User: The target is a retroviral aspartyl protease: MGLFEVQVGVGRMGTDETATIGALVDTGAAHSVMPESLLKRLGLSPLEYRPYSIADGSEVEYGYGIARFSYEGREFPCPVIFGSEDQFLLGATTLQIFNLMVDPAEEKLVAKPLRARTI

The starting antibody Fv, numbered sequentially along each chain, is: VH: EVQLVESGGGLVQPGGSLRLSCAASGFTIIGPLMNWVRQAPGKGLEWVGEIRKYGSIITTHYAESVKGRFTISRDDSKNSLYLQMNSLKTEDTAVYYCARQGIVIRTRKRSYTEEDPWGQGTTVTVSS VL: DIVMTQTPLSLSVTPGQPASISCKSSQSLLNSTGHDSLNWVLQKPGQSPQRLIYEASNRDSGVPDRFSGSGSGTDFTLKISRVEAEDVGVYYCMQDLRYYTFGQGTKLEIK

Folding the sequences together gives this model.
Amino acid sequence: MGLFEVQVGVGRMGTDETATIGALVDTGAAHSVMPESLLKRLGLSPLEYRPYSIADGSEVEYGYGIARFSYEGREFPCPVIFGSEDQFLLGATTLQIFNLMVDPAEEKLVAKPLRARTI
Amino acid sequence: EVQLVESGGGLVQPGGSLRLSCAASGFTIIGPLMNWVRQAPGKGLEWVGEIRKYGSIITTHYAESVKGRFTISRDDSKNSLYLQMNSLKTEDTAVYYCARQGIVIRTRKRSYTEEDPWGQGTTVTVSS
Amino acid sequence: DIVMTQTPLSLSVTPGQPASISCKSSQSLLNSTGHDSLNWVLQKPGQSPQRLIYEASNRDSGVPDRFSGSGSGTDFTLKISRVEAEDVGVYYCMQDLRYYTFGQGTKLEIK
Repeated sequence: MGLFEVQVGVGRMGTDETATIGALVDTGAAHSVMPESLLKRLGLSPLEYRPYSIADGSEVEYGYGIARFSYEGREFPCPVIFGSEDQFLLGATTLQIFNLMVDPAEEKLVAKPLRARTI
Repeated sequence: EVQLVESGGGLVQPGGSLRLSCAASGFTIIGPLMNWVRQAPGKGLEWVGEIRKYGSIITTHYAESVKGRFTISRDDSKNSLYLQMNSLKTEDTAVYYCARQGIVIRTRKRSYTEEDPWGQGTTVTVSS
Repeated sequence: DIVMTQTPLSLSVTPGQPASISCKSSQSLLNSTGHDSLNWVLQKPGQSPQRLIYEASNRDSGVPDRFSGSGSGTDFTLKISRVEAEDVGVYYCMQDLRYYTFGQGTKLEIK
């Protein structure tokens, strides 16, 4: 699941400069991933580097930081991985921050029902 | 310098096949959405199809007029796109362009975009 | 399937006079970031297409101020305040909300 694209805005906290990005919705990814070159062009720098195991068993370090994401008139700071140039992923943490879930039948993002226990 | 160069056009008979190439320089084809667009002689622009890569996932989409006959592929090591055209018809006669869809960056005061380069085109003629 | 309809299909304009081209889409071009996915593309004689306007109203780099785009949703207009000789060619509206779809084109000529 998560084989559809949505348009999101991405920028640096504290600025209004925003790139409009087609990103693949991937609920299997914890954090959103954007190309390192794009994030640096927007003025972001990694807060730290994190090791990840990849499919061949080797370890790769990716930058981790916070980007300003915007979607349908709302914007929030969200974790972002400084990834490879072909990675444009909207991950589960970003969806939760926006209170969104996937509608697989309509292949779109919809508002997530809230549970009273958390209020 | 961002540039796209198409090649591989030529004369072919109906029912034949031809493979077009699009070589990119000044940018990598790995991230952006890449398109094929054609223009029949004396006619307007017509979208042919698109390709984009998301890591191990490659997505392609085609206009109904070419679906099942045309295939878009890529060779990332050569920074090149390809259009394989099979079962060609006289209606496929056109100049074929490849194009990149750019990213828009904006502020409250202004917006910028990457260049949306189009190649110079390569001519395909399908006639008996 | 988004259908784009341009009017007129040809214009003959005296230099220095304004020109206006209309484009209608069969459905809204507003994307999820609140911007219209509508472009204006010019193909000058013997040349490849080049984009003039993106997101309905933003001029591309190097495009003269005499070109302006307006409209939203399904109705869009390209205006040239004072047509010059180098403006001849075919103008296309193009949506990029879902794939690419082009209008039929408007051929601009100088009287």

Advisor: All structures and effects on binding here are computed, not measured, and reflect how a structure prediction model judges the interface.

User: What does heavy-chain D116S + light-chain S32G do?

Advisor: Heavy-chain Asp116, in CDR-H3, has no consistent target contact. Light-chain Ser32, in CDR-L1, rests against target Tyr71 and hydrogen-bonds to the backbones of Gln7 and Glu72. The pair is predicted to improve binding and becomes the baseline. Gly32 keeps only the backbone bond to Glu72, and Ser116 finds no partner, so the contacts do not explain the gain or show which substitution matters.

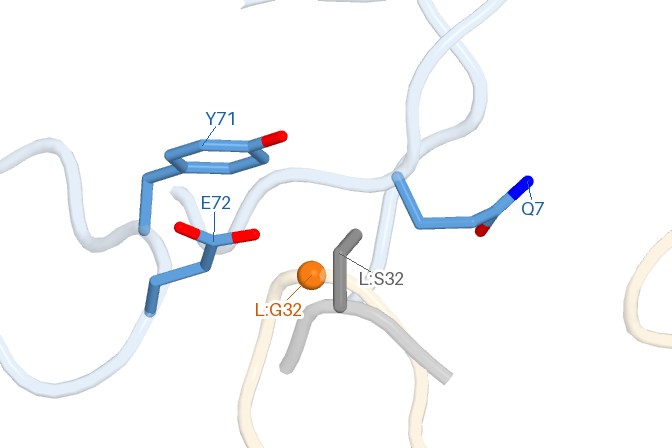
Light-chain S32G, old side chain gray and new orange, with target Gln7, Tyr71 and Glu72 in blue. Here and below, any dashes link polar atoms that lie close in one sampled model; the text follows the consensus of the predictions, so the two can differ.

User: What about heavy-chain R52F + V104I?

Advisor: Arg52, in CDR-H2, forms a salt bridge with target Glu5, hydrogen-bonds to the Gly22 backbone and leans on Phe88. Heavy-chain Val104, in CDR-H3, pairs backbones with target Thr20. This step ranks far lower and has no reliable binding pose. Phenylalanine cannot supply arginine's polar bonds, a plausible cause, though V104I may contribute.

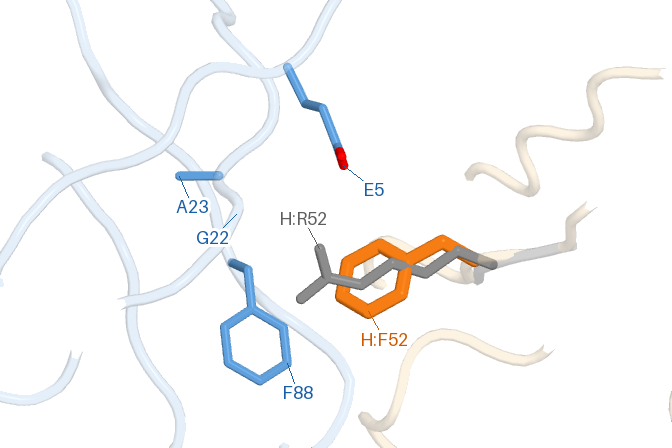
Heavy-chain R52F with target Glu5, Gly22, Ala23 and Phe88.

User: And heavy-chain G31E + light-chain T33L?

Advisor: Heavy-chain Gly31, in CDR-H1, grazes target Glu85, Asp86 and Phe88, while light-chain Thr33 sits against target Val8. Predicted affinity falls. The pose is too uncertain to assign contacts. A glutamate might be repelled by the two target acids, but its effect cannot be separated from the leucine's.

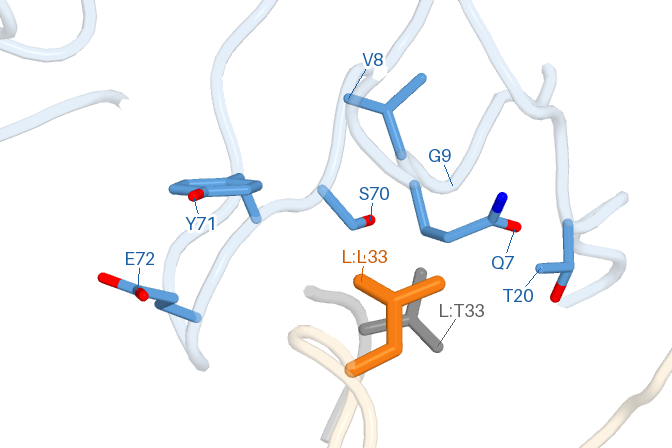
Light-chain T33L with target residues including Gln7, Val8 and Thr20.

User: How does heavy-chain G55H + E114Y fare?

Advisor: Gly55, in CDR-H2, hydrogen-bonds through its backbone to target Asp86, and Glu114, in CDR-H3, forms a salt bridge with target Arg41. The variant is expected to be a much weaker binder, and it cannot be placed with confidence. Tyrosine removes the charge pairing and histidine may distort a glycine-dependent turn; either could be responsible.

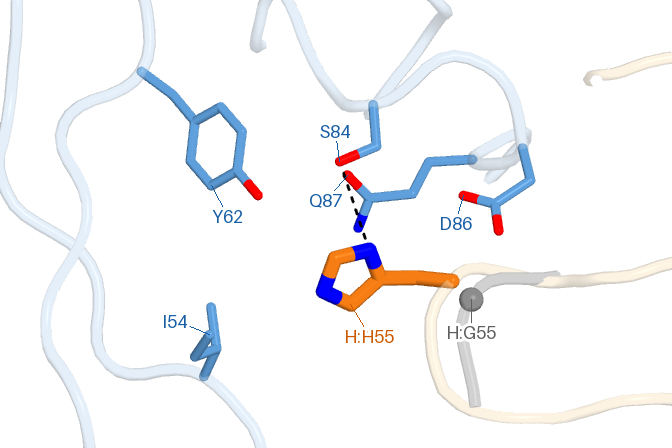
Heavy-chain G55H with target residues including Ser84, Asp86 and Gln87.

User: What happens with light-chain G32F?

Advisor: Gly32 bonds backbone to backbone with target Glu72. The substitution is predicted to destabilize the complex greatly. No dependable pose emerges, but the ring is probably too bulky where the two backbones run so close.

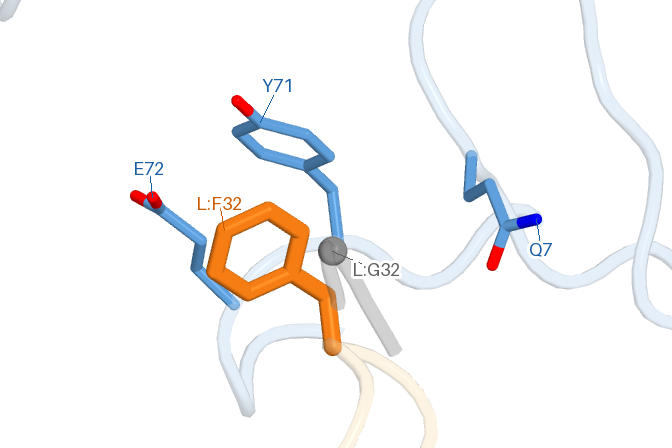
Light-chain G32F with target Gln7, Tyr71 and Glu72.

User: What comes of heavy-chain R52L + E114D?

Advisor: Arg52 engages target Glu5, Gly22 and Phe88, and heavy-chain Glu114 pairs with target Arg41. This step ranks lower than the baseline. Leu52 holds no lasting contact, whereas Asp114 keeps the salt bridge, and heavy-chain Ile105 now also touches target Arg41. Since the shorter acid still reaches its partner, losing Arg52 is the likelier cause.

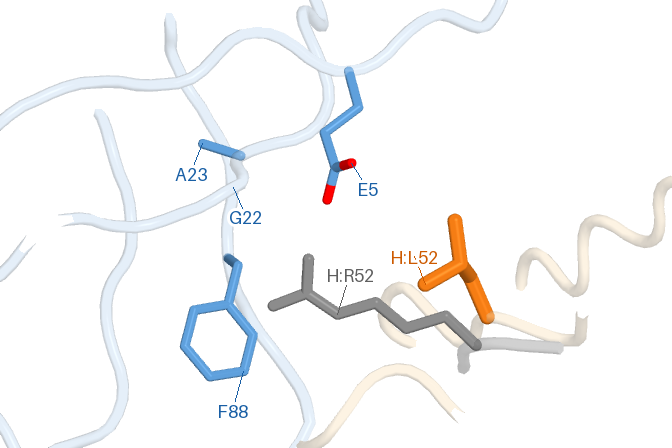
Heavy-chain R52L with target Glu5, Gly22, Ala23 and Phe88.

User: How about heavy-chain P32A + K109D?

Advisor: Neither Pro32 in CDR-H1 nor Lys109 in CDR-H3 touches the target consistently. Predicted affinity rises sharply, and both substitutions enter the baseline. The new residues also lack steady contacts, and the only addition, light-chain Thr33 against target Thr20, hardly explains so large a change. Removing a rigid proline or reversing a charge might reshape the loops, but neither can be credited alone.

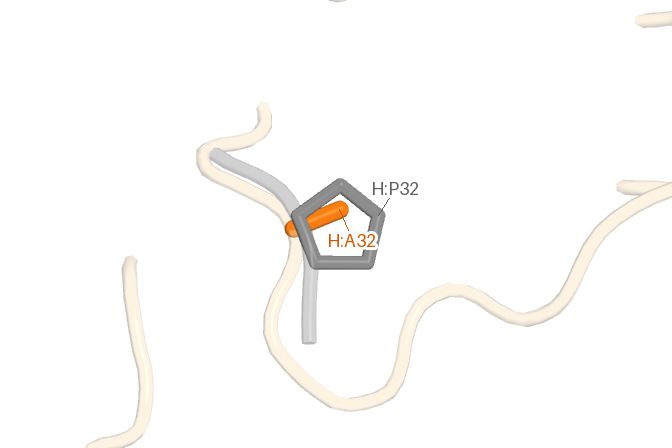
Heavy-chain P32A, with no target residue near enough to draw.

User: What does light-chain N31D + G32S do?

Advisor: In CDR-L1, Asn31 lies against target Gln7, and Gly32 has its backbone bond to target Glu72. The pair is predicted to impair binding. Asp31 only brushes target Thr20, while Ser32 keeps the Glu72 bond and regains target Gln7 and Tyr71. Light-chain Thr33 trades target Thr20 for Gln7, and heavy-chain Lys53 settles against target Asp86. Serine's extra contacts again accompany the lower rank, which suggests a preference for glycine, although both comparisons include a second substitution.

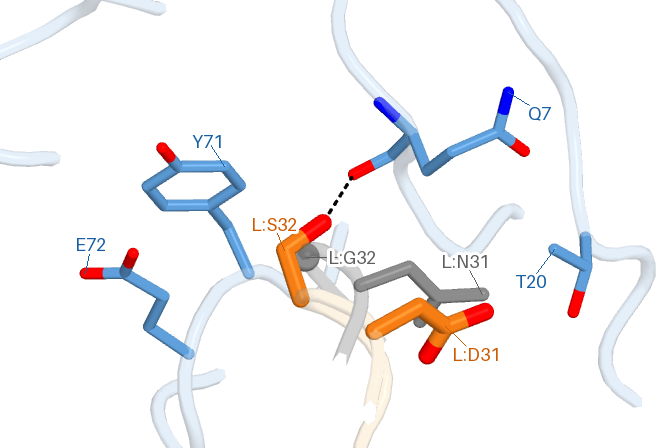
Light-chain N31D + G32S with target Gln7, Thr20, Tyr71 and Glu72.

User: And heavy-chain K53D?

Advisor: Lys53, in CDR-H2, forms a salt bridge with target Asp86. The variant ranks far lower. Asp53 still lies against Asp86, so attraction has probably turned into repulsion between like charges.

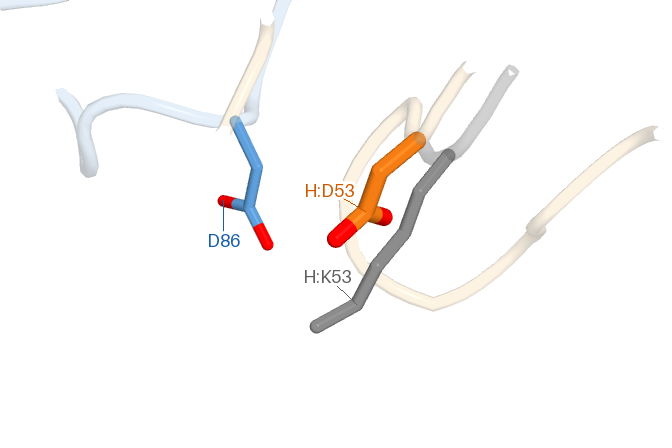
Heavy-chain K53D with target Asp86.

User: What is the effect of heavy-chain R110H?

Advisor: Arg110, in CDR-H3, has no regular partner on the target. Predicted affinity is essentially unchanged, and the baseline keeps arginine. Histidine finds no partner either, so this side chain seems to contribute little to the interface.

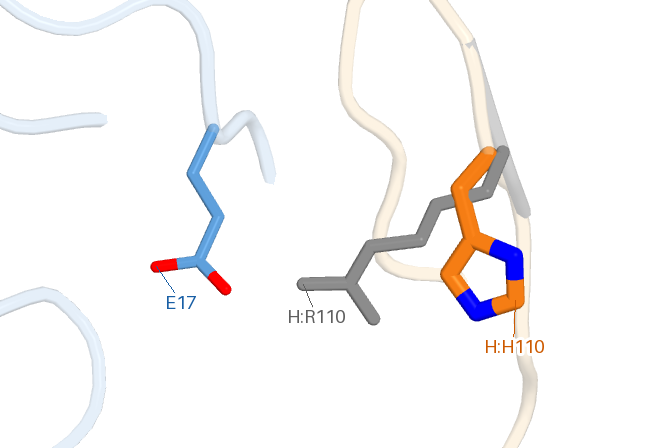
Heavy-chain R110H with target Glu17.

User: How does heavy-chain G31A fare?

Advisor: Gly31 lightly touches target Glu85, Asp86 and Phe88. With alanine, the design is expected to be a much weaker binder. Ala31 presses against Phe88, a contact that does not itself explain the drop. Since the step containing G31E also ranks lower, this spot may need glycine's small size or backbone freedom.

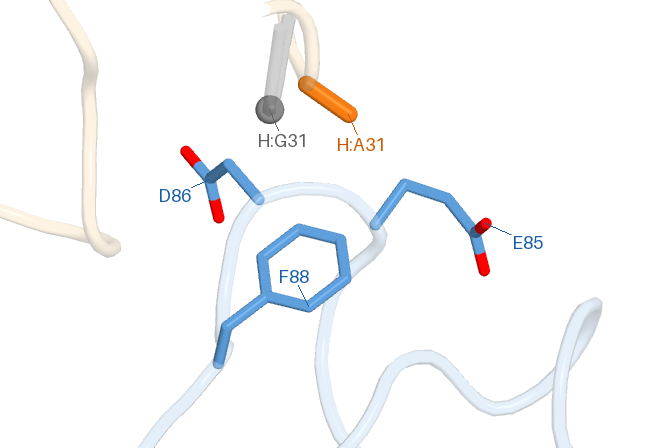
Heavy-chain G31A with target Glu85, Asp86 and Phe88.

User: What about heavy-chain I105F?

Advisor: Ile105, in CDR-H3, contacts target Glu17, Ala19 and Arg41. The substitution is predicted to stabilize the complex and joins the baseline. Phe105 gives up Glu17, keeps Ala19 and Arg41, and reaches Leu38 and Leu42 on a target helix. The larger ring likely fills a mostly hydrophobic patch between strand and helix more completely.

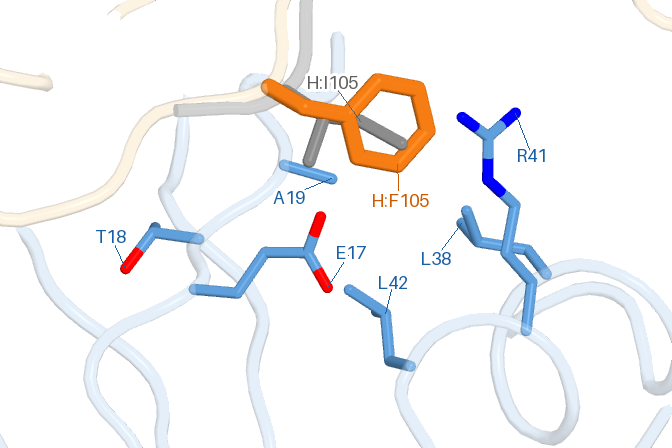
Heavy-chain I105F with target residues including Ala19, Leu38, Arg41 and Leu42.

User: What does heavy-chain R52L do by itself?

Advisor: Arg52 still has its salt bridge to target Glu5, its bond to Gly22 and its contact with Phe88. Predicted affinity falls steeply. Leu52 merely skims Glu5, and heavy-chain Ile57 comes away from target Leu3. All the hydrophobic replacements of Arg52 rank lower, suggesting that this site needs its charge, reach and hydrogen bonding.

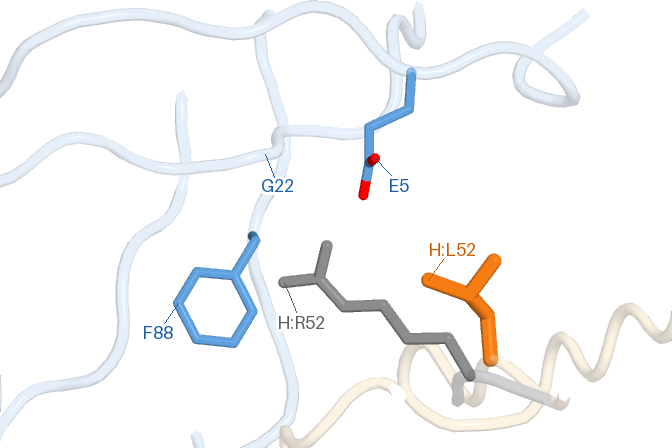
Heavy-chain R52L with target Glu5, Gly22 and Phe88.

User: And light-chain T33H?

Advisor: Thr33, in CDR-L1, rests on the target strand residues Val8 and Thr20. This step ranks lower. His33 keeps both contacts and adds hydrogen bonds to target Ser70 and the Gly9 backbone. Elsewhere, heavy-chain Lys53 leans on target Asp86, and heavy-chain Ile57 loses target Leu3. The local contacts do not explain the loss, but together with the T33L step, it hints that larger side chains shift the antibody unfavorably.

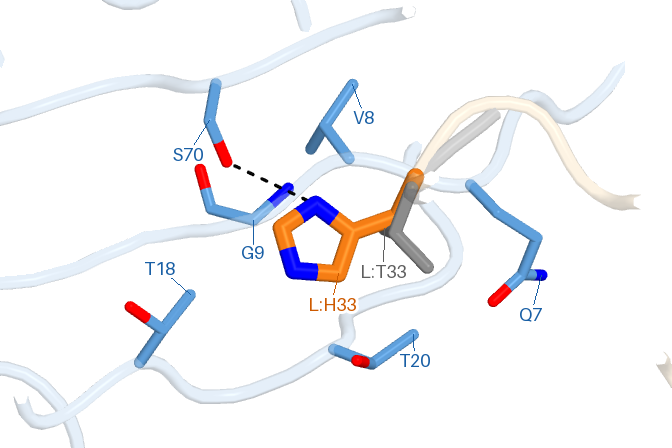
Light-chain T33H with target residues including Val8, Gly9, Thr20 and Ser70.

User: What happens with heavy-chain M34V + V104T?

Advisor: Met34, in CDR-H1, has no persistent target contact, and Val104 pairs backbones with target Thr20. The variant ranks about level with the baseline and is not carried forward. Val34 remains unengaged, and Thr104 keeps the bond. Heavy-chain Lys53 gains packing against target Asp86, while heavy-chain Arg52 loses it against target Phe88. Threonine is probably tolerated because it resembles valine in shape and the bond uses only backbone atoms.

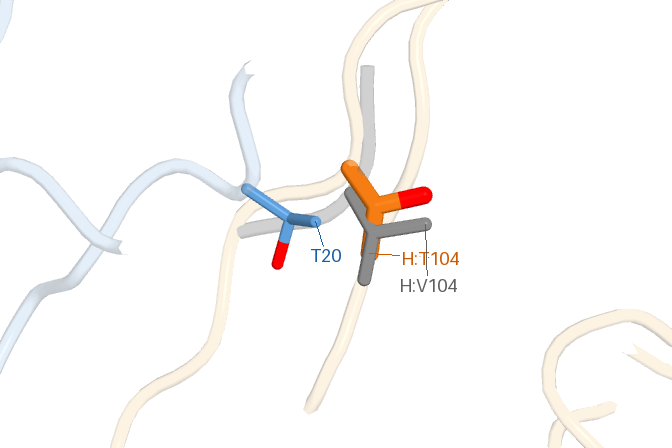
Heavy-chain V104T with target Thr20.

User: Which design ranks highest overall?

Advisor: The one with heavy-chain P32A + I105F + K109D + D116S and light-chain S32G. It ranks far above the start, and its interface is predicted with confidence: VH: EVQLVESGGGLVQPGGSLRLSCAASGFTIIGALMNWVRQAPGKGLEWVGEIRKYGSIITTHYAESVKGRFTISRDDSKNSLYLQMNSLKTEDTAVYYCARQGIVFRTRDRSYTEESPWGQGTTVTVSS VL: DIVMTQTPLSLSVTPGQPASISCKSSQSLLNGTGHDSLNWVLQKPGQSPQRLIYEASNRDSGVPDRFSGSGSGTDFTLKISRVEAEDVGVYYCMQDLRYYTFGQGTKLEIK

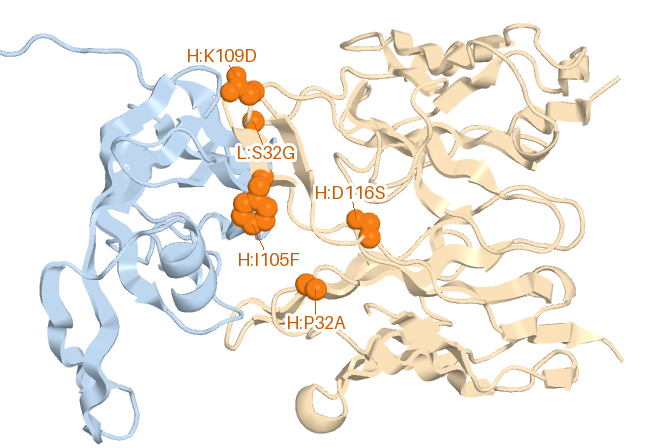
The whole final complex, target pale blue and binder pale orange, with side chains that differ from the start as orange spheres.

User: What does this target want from a binder?

Advisor: The predictions favor positive charges facing its acids: heavy-chain Arg52, Lys53 and Arg108 meet target Glu5, Asp86 and Asp16, respectively, though substitutions probe only the first two. They also favor a CDR-H3 that lies along a target strand, with heavy-chain Val104 and Arg106 bonding to the backbones of target Thr20 and Thr18. Between them, a large hydrophobic ring at heavy-chain position 105 covers target Ala19, Leu38, Arg41 and Leu42.

Where the chains come close, small residues are preferred: glycine at heavy-chain 31 and light-chain 32, threonine at light-chain 33, and possibly glycine at heavy-chain 55. Heavy-chain Ala32 and Asp109 are favored as a pair, despite lacking steady contacts.

The predictions argue against a hydrophobic residue at heavy-chain 52, an acid facing target Asp86, and extra bulk at the close-fitting positions, even when it adds contacts.